The site on this bacterial CYTH domain-containing protein poses a mixed chemical problem. Its strands and loops put aliphatic and aromatic side chains right beside acidic and basic ones, so a binder has to cover greasy surface while accommodating charges of both signs. The binder here is a 118-residue nanobody (VHH). Every structure and binding effect below is a computer prediction, not a measurement.

Target sequence: MKNIELKVKINSIRGIAGLLKKLHAKHRGVLKQIDTYYNDKEGRLKIREVNGKYFEKIFYKRPDKESSKISFYTVSKIKKPQLQKEKSFLKKALGEKVIVEKQRELWILKNTRVHLDRVKHLGNFLELETEVEKAGKNAEREHKEIIDQLNLSKYKPFAKSYSDMLMN

Starting nanobody: QVQLQESGGGLVQPGGSLRLSCAASGSTLLIDRIGWYRQVPGKERELVATIPRGGTPEFADSARGRFTISRGNAKNTVYLQMNNLKPEDTAVYYCWSVIFLAEVEETWGQGTQVTVSS

Modelled complex:
């Protein structure tokens, strides 16, 4: 899935939500996501918790550090009764590296997802994701129009993930 | 709401290949993950492969290296290409999607049978 994306740090979620409402964007709800990253020699290992109801373990491993940049991604779903056992095991065996806890409010405007994120210890962020496949040749224009409509040019763009920001 | 419809199952010999298709319709912009589970009778459904929104395909260990998952252009279609099939891959394969909102909304297709037998 190909997207045109922007991430900016914002001052007020309520202010942007007000603009989205005026633009007749559709509010789709709020979610809470907790990503616990563990220290791992061979790659990145995390457990993701969504709304206390969906849990997964994700491991990212490079197959050959010397010859390739290919990443292997493996995933397994965790059942709720096993979550704390999995987390305790990984914490004891590897130690916790960083925890990214966020509350995300989702809005839809045309073919664009607008994420209003409250990220623990980092503040408030807005992410745009314009889906190229649905918007077609108008995808870049839609992306730029939404930036203008939400007055996003005044905010500093961020390329880093929230986990990278928290480790600095 | 999301609707999912699978196709492409069938009978294949060991070592053979099949491509499963899943057509998604409805609120597809809301989908956070879309992919495939499989179920052997008497066992729980197990994840095979998934594509997160804006991310790289992810695989269960059993599927890694033999299966690929991809999206089709313009059709909201997800494909599971299965190569070097083994009798252990015999199962009903389900297209699956999830939407992460205040509730977690999972959607399942009707399933398509894959039988690997000589």
């Amino acid at each position: 899935m190909k997207n045109i994306e922007l991430k900016v740090k914002i001052n007020s979620i309520r202010g942007i939500a007000g603009l989205l409402k005026k633009l007749h964007a559709k509010h789709r709800g709020v979610l809470k996501q907790i990503d616990t990253y563990y220290n791992d020699k061979e790659g990145r290992l995390k457990i993701r918790e969504v709304n206390g109801k969906y849990f997964e373990k994700i491991f990212y491993k490079r197959p050959d550090k010397e010859s390739s940049k290919i990443s292997f991604y493996t995933v397994s779903k965790i059942k709720k009764p096993q979550l704390q056992k999995e987390k305790s095991f990984l914490k004891k065996a590897l130690g916790e590296k960083v925890i990214v806890e966020k509350q995300r409010e989702l809005w839809i405007l045309k073919n664009t997802r607008v994420h209003l994120d409250r990220v623990k210890h980092l503040g408030n962020f807005l992410e745009l994701e314009t889906e190229v496949e649905k918007a077609g040749k108008n995808a870049e224009r839609e992306h730029k129009e939404i930036i203008d409509q939400l007055n996003l040019s005044k905010y500093k763009p961020f390329a880093k993930s929230y986990s990278d920001m928290l480790m600095n | 709401q999301v609707q999912l419809q699978e196709s492409g199952g069938g009978l294949v010999q060991p070592g053979g290949s099949l491509r499963l298709s899943c057509a998604a319709s409805g609120s597809t912009l809301l989908i956070d993950r879309i992919g495939w589970y499989r179920q052997v009778p008497g066992k729980e459904r197990e994840l095979v492969a998934t594509i997160p929104r804006g991310g790289t395909p992810e695989f269960a260990d059993s599927a890694r290296g033999r299966f690929t998952i991809s999206r089709g252009n313009a059709k909201n279609t997800v494909y599971l290409q299965m190569n070097n099939l083994k009798p252990e891959d015999t199962a009903v394969y389900y297209c699956w999607s999830v939407i992460f909102l205040a509730e977690v909304e999972e959607t399942w297709g009707q399933g398509t049978q894959v039988t690997v037998s000589s």

Numbering runs sequentially along each chain and follows no antibody scheme. Each step alters the baseline, the best design so far, and is compared with it.

## Step 1: T56I + L101F

Binder Thr56, in CDR2, rests on target Tyr73. Leu101, in CDR3, lies against target Arg28, Gly29 and Leu106, and has a backbone hydrogen bond to Asn51. The predicted binding outlook for T56I + L101F is positive, and the pair enters the baseline.

Ile56 stays on Tyr73, while Phe101 spreads over target Gly29, Val30, Leu31, Arg104 and Leu106. The Asn51 bond passes to binder Phe100. More nonpolar coverage is a plausible explanation, though neither change can take the credit alone.

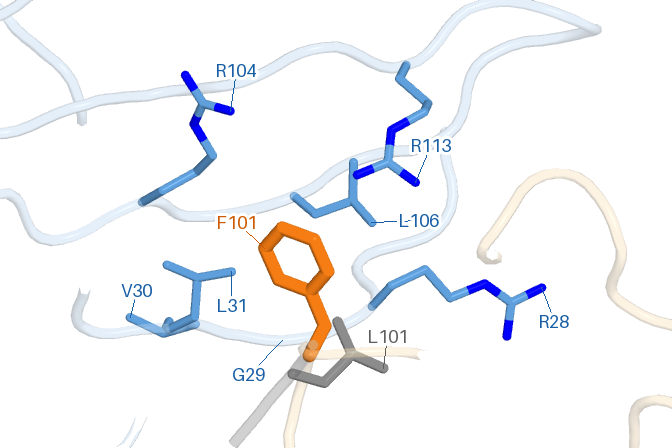
L101F near target Gly29, Val30, Leu31 and Leu106, with the old side chain gray, the new one orange and target residues blue. Dashes in these pictures mark polar contacts in a single prediction; the description keeps to bonds found in a majority of the models.

## Step 2: E103W

Glu103, in CDR3, only grazes target Lys53. The modelled grip of the E103W variant loosens, and the baseline stays.

Trp103 makes just glancing contact with target Asn51 and Lys53. The large ring apparently finds little to cover, and it removes a negative charge near the lysine.

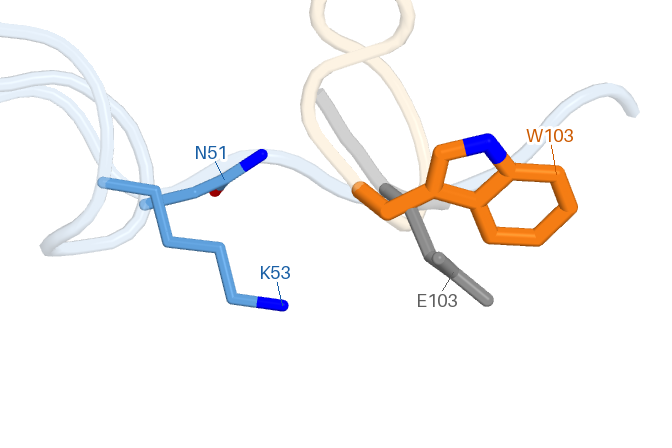
E103W with target Asn51 and Lys53.

## Step 3: V104Y

Val104, in CDR3, sits against target Lys53 and Tyr54. Modelling V104Y suggests poorer binding, so valine remains.

Tyr104 touches the same residues. Elsewhere, binder Asp61 gains a hydrogen bond to target Thr74, but binder Phe59 loses its backbone bond to Tyr73. The extra bulk may shift the nanobody enough to strain that pairing.

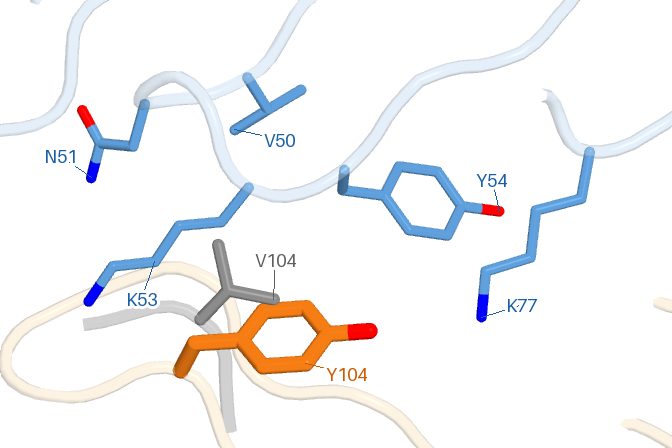
V104Y with target Lys53, Tyr54 and nearby residues.

## Step 4: D32L

Asp32, in CDR1, forms a salt bridge with target Arg113. With D32L, the binder is predicted to fall far below the baseline, and the change is dropped.

No reliable binding arrangement emerges. Leucine cannot pair with arginine, and losing the aspartate might also disturb the loop's shape.

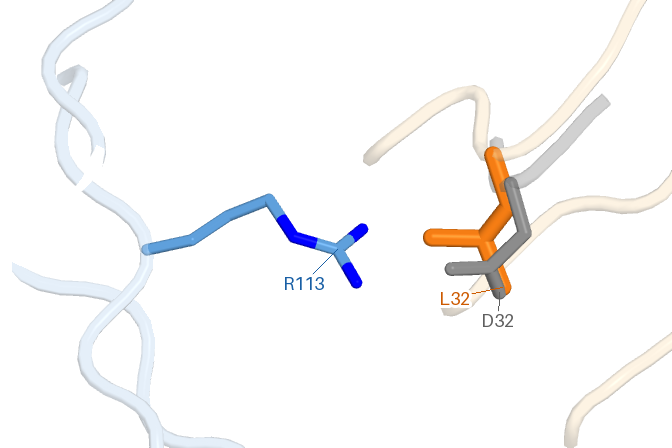
D32L laid onto the earlier design's pose, beside target Arg113.

## Step 5: E103D

Binder Glu103 is still only loosely in touch with target Lys53. The computed interface for E103D is better than the baseline's, and the change is carried forward.

Asp103 settles against Lys53 and forms a salt bridge. One methylene shorter, it seems to place the same charge more usefully in this version of the complex.

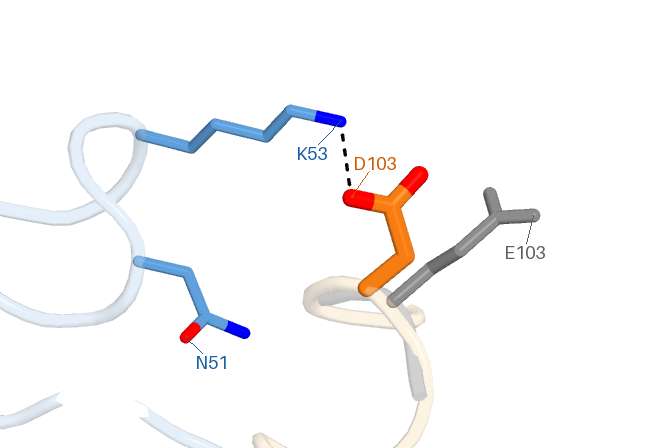
E103D with target Asn51 and Lys53.

## Step 6: F100Q

Phe100, in CDR3, contacts target Leu31, Val50 and Tyr54, and its backbone bonds to Asn51. Swapping in F100Q is expected to leave a much weaker binder, so phenylalanine stays.

Gln100 keeps these contacts except Leu31. A polar amide is probably a poor substitute for a ring on this hydrophobic patch, even with the backbone bond intact.

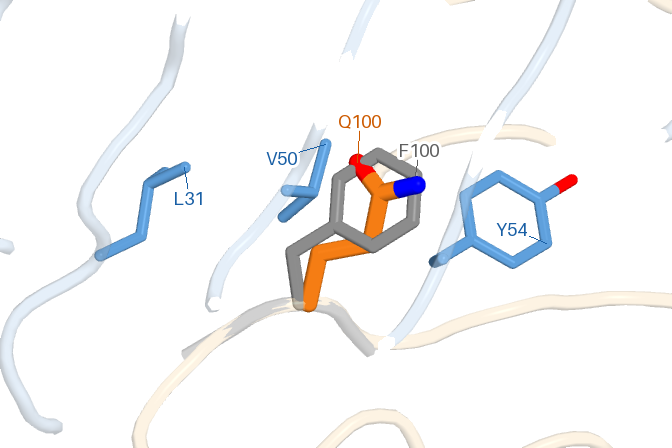
F100Q with target Leu31, Val50 and Tyr54.

## Step 7: W96Y

Trp96, at the base of CDR3, leans on target Tyr54. The computed outlook for W96Y is negative, and the baseline is unchanged.

Tyr96 merely brushes target Tyr54 and Lys77. The smaller ring seems to lack the indole's reach.

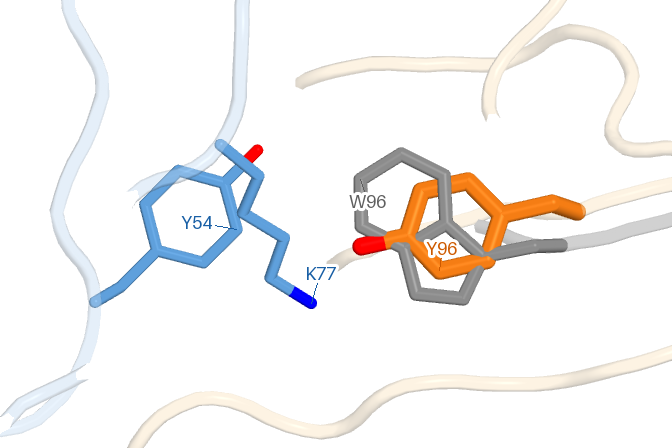
W96Y with target Tyr54 and Lys77.

## Step 8: L30I

Leu30, in CDR1, lies against target Arg28 and Ile108. The predicted grip of the L30I variant neither tightens nor loosens appreciably, and leucine is retained.

Ile30 keeps both partners and adds target Leu106. The two isomers appear to cover this surface about equally well, despite the added contact.

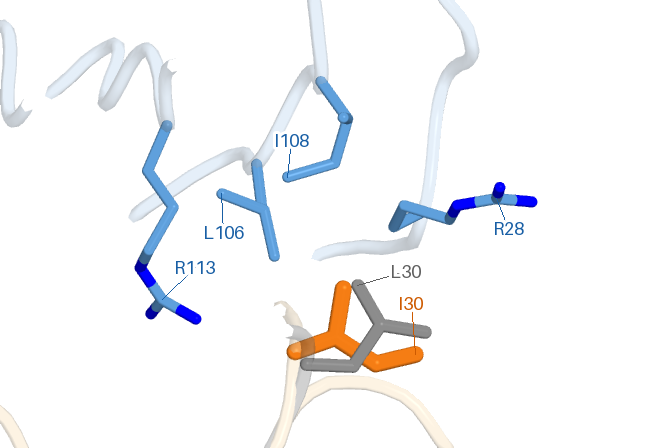
L30I with target Arg28, Leu106 and Ile108.

## Step 9: F100G

Binder Phe100 spans target Leu31, Val50 and Tyr54, with its backbone bonded to Asn51. Calculations on F100G suggest far poorer binding, and it is set aside.

The variant has no dependable modelled position on the target. Glycine removes the ring and makes the loop more flexible, and either could contribute.

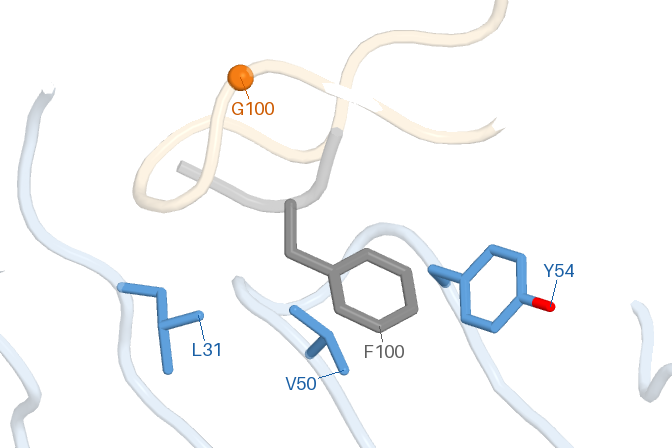
F100G laid onto the earlier design's pose, with target Leu31, Val50 and Tyr54.

## Step 10: I31V + F101Q

Ile31, in CDR1, skims target Arg113, while binder Phe101 covers target Gly29, Val30, Leu31, Arg104 and Leu106. With I31V + F101Q, the binder is predicted to underperform the baseline, and neither change is kept.

Val31 is as peripheral as before. Gln101 trades the whole patch for target Arg28 and takes over the Asn51 backbone bond from binder Phe100. Lost nonpolar coverage is the likelier cause, but the changes are not tested separately.

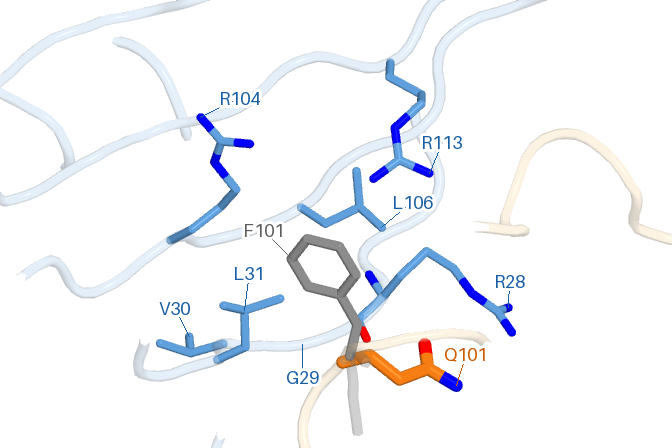
F101Q with target Arg28, Gly29, Val30, Leu31, Arg104 and Leu106.

## Step 11: R33F

Arg33, in CDR1, makes a salt bridge with target Glu56, close to the like charge of target Arg48. The predicted interface for R33F is far worse than the baseline's, so arginine stays.

The modelling yields no trustworthy complex. Pairing with Glu56 probably matters more than any repulsion from Arg48, and a phenyl ring cannot supply it.

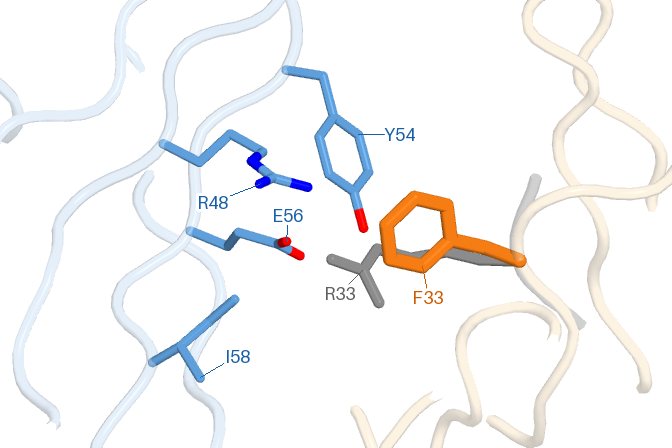
R33F laid onto the earlier design's pose, with target Arg48, Tyr54 and Glu56.

## Step 12: E106K

Glu106, in CDR3, makes only light contact with target Lys77. Swapping in E106K is predicted to weaken binding greatly, and the baseline stands.

Lys106 has no persistent partner. Binder Trp96 leaves target Tyr54, and binder Phe100 moves off Val50 toward Gly29 and Arg104. Repulsion from Lys77 may be displacing the loop, so even a lightly touching charge could matter.

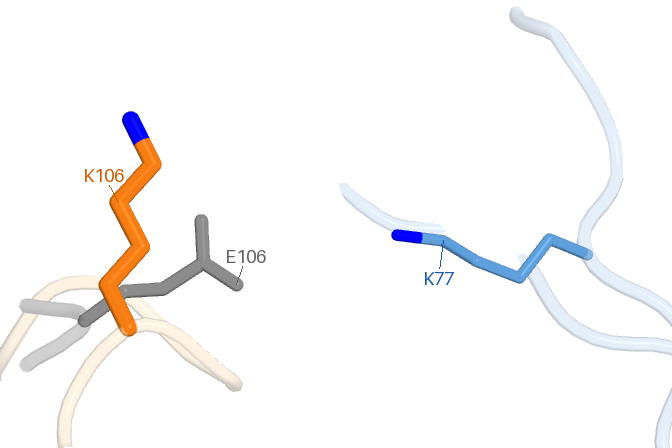
E106K with target Lys77.

## Step 13: L30Y + F101I

Binder Leu30 meets target Arg28 and Ile108, and binder Phe101 covers the patch around target Val30 and Leu106. The predicted outlook for L30Y + F101I is strongly negative, and both are discarded.

No convincing complex is found. Tyrosine may crowd the first site, or isoleucine may underfill the second, but there are no contacts to decide between them.

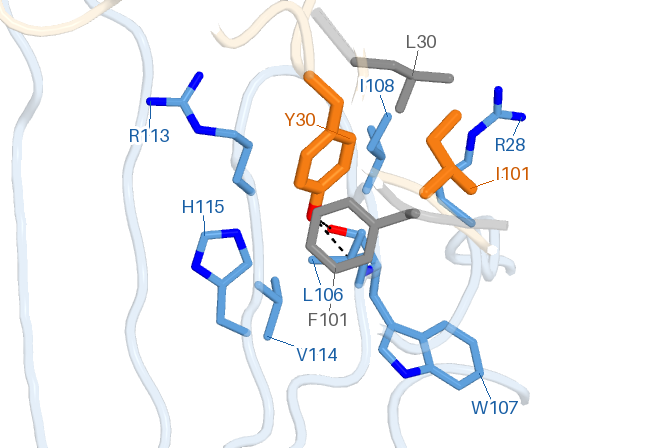
L30Y + F101I with target Arg28, Leu106, Ile108 and Arg113.

## Step 14: F100V + F101E

Together, the binder's two CDR3 phenylalanines cover target Gly29 through Leu31, Val50, Tyr54, Arg104 and Leu106. The computed grip of the F100V + F101E variant loosens sharply, so both rings remain.

Val100 holds only target Val50, and binder Trp96 loses Tyr54. Glu101 gains a salt bridge to target Arg28 and a backbone bond to Asn51. These polar gains apparently cannot repay the combined loss of hydrophobic contact.

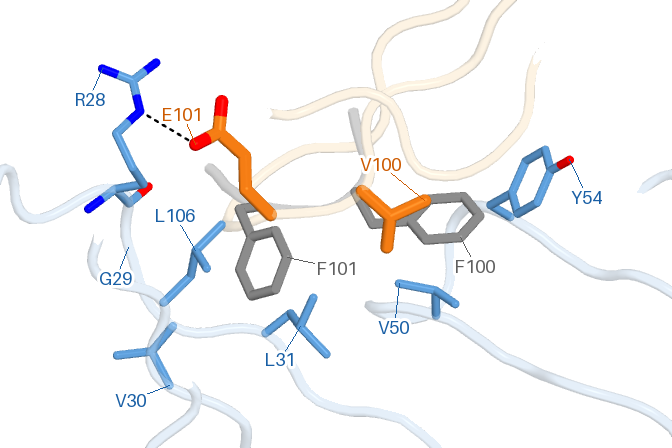
F100V + F101E with target Arg28, Leu31, Val50, Tyr54 and Leu106.

## Step 15: E58G

Glu58, in CDR2, rests on target Tyr73 and Val75, near the like charge of target Glu56. Modelling E58G suggests better binding, and this becomes the baseline.

Gly58 hardly meets either residue, but binder Pro52 now reaches Tyr73, and binder Ile56 adds target Tyr60 and Ile70. Removing bulk and repulsion probably lets CDR2 settle closer. The predicted gain comes despite losing the salt bridge from binder Asp32 to Arg113, so that bridge alone may not explain step 4.

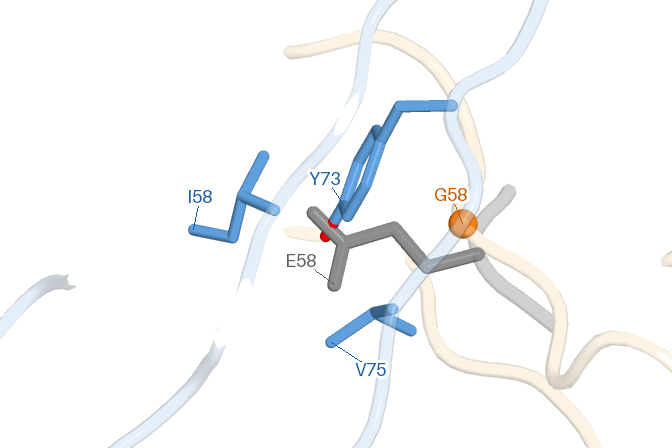
E58G with target Ile58, Tyr73 and Val75.

## Step 16: R53K

Arg53, in CDR2, forms a salt bridge with target Glu131 and touches Glu129 and the like-charged Arg113. With R53K, the binder is predicted to perform much like the baseline, which keeps arginine.

Lys53 preserves the bridge and the Arg113 contact but loses Glu129. Either positive side chain seems to serve.

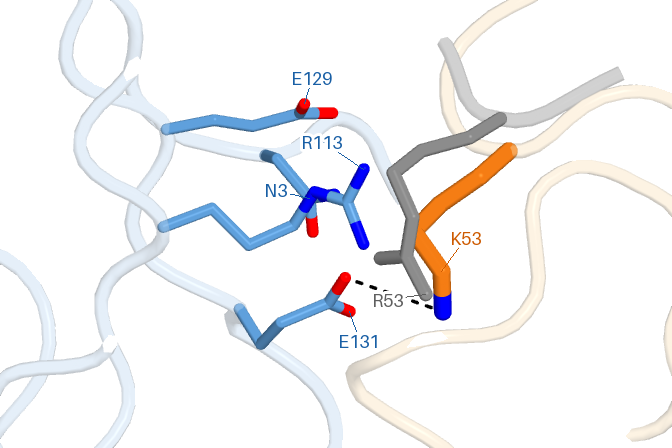
R53K with target Arg113, Glu129 and Glu131.

## Step 17: D103E

Binder Asp103 has a salt bridge to target Lys53 and a backbone bond to Asn51. The computed interface for D103E is about equal to the baseline's, and aspartate stays.

Glu103 only grazes Asn51. The contacts do not explain why losing those bonds costs so little. Aspartate's advantage in step 5 may depend on context, since the baseline now carries E58G.

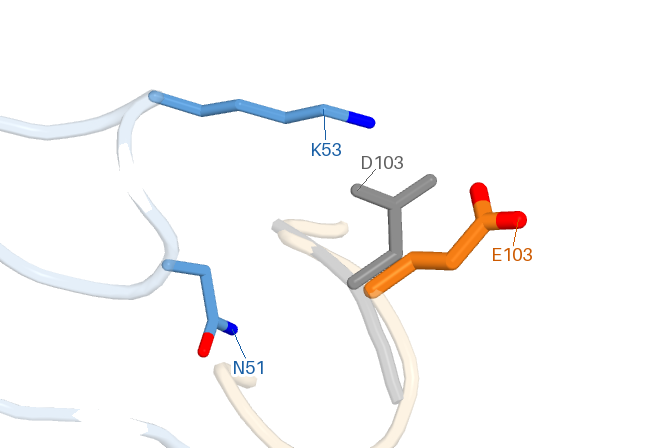
D103E with target Asn51 and Lys53.

## What the target wants

The best design is the one from step 15, carrying T56I + E58G + L101F + E103D. It is predicted to bind far better than the starting nanobody, with a confidently modelled interface.

Final nanobody: QVQLQESGGGLVQPGGSLRLSCAASGSTLLIDRIGWYRQVPGKERELVATIPRGGIPGFADSARGRFTISRGNAKNTVYLQMNNLKPEDTAVYYCWSVIFFADVEETWGQGTQVTVSS

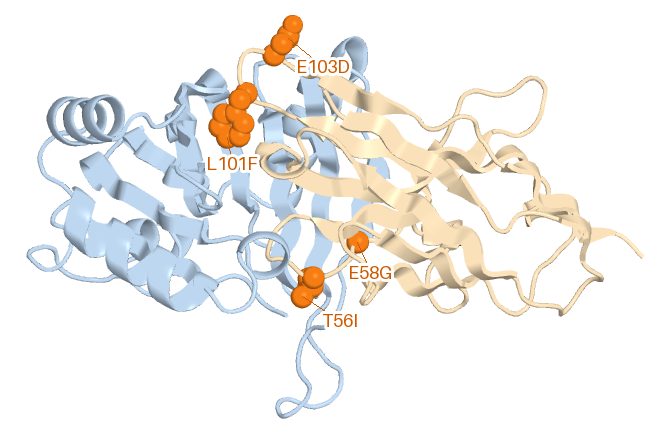
The final complex, with the target pale blue, the binder pale orange and side chains that differ from the start as orange spheres.

The predictions favor aromatic coverage from CDR3: Phe100 over target Leu31, Val50 and Tyr54, and Trp96 against Tyr54. They also favor Phe101 around target Val30 and Leu106, although that position only ever changes alongside another. Binder position 104 prefers compact valine to tyrosine, and position 30 accepts leucine or isoleucine.

In CDR2, the favored combination is Ile56 with Gly58, which removes an acid near target Glu56. Binder Pro57 and Phe59 bond backbone to backbone with the target's stretch from Tyr73 to Val75.

Charges do best in the models when they complement the target: binder Arg33 at Glu56, arginine or lysine at 53 facing Glu131, and an acid at 103 near Lys53. Binder Asp32 and Glu106 are worth keeping, although neither makes a firm contact in the final model. The predictions argue against shrinking the CDR3 rings or making them polar, adding bulk at 103 or 104, putting hydrophobic residues at 32 or 33, and placing a positive charge near target Lys77.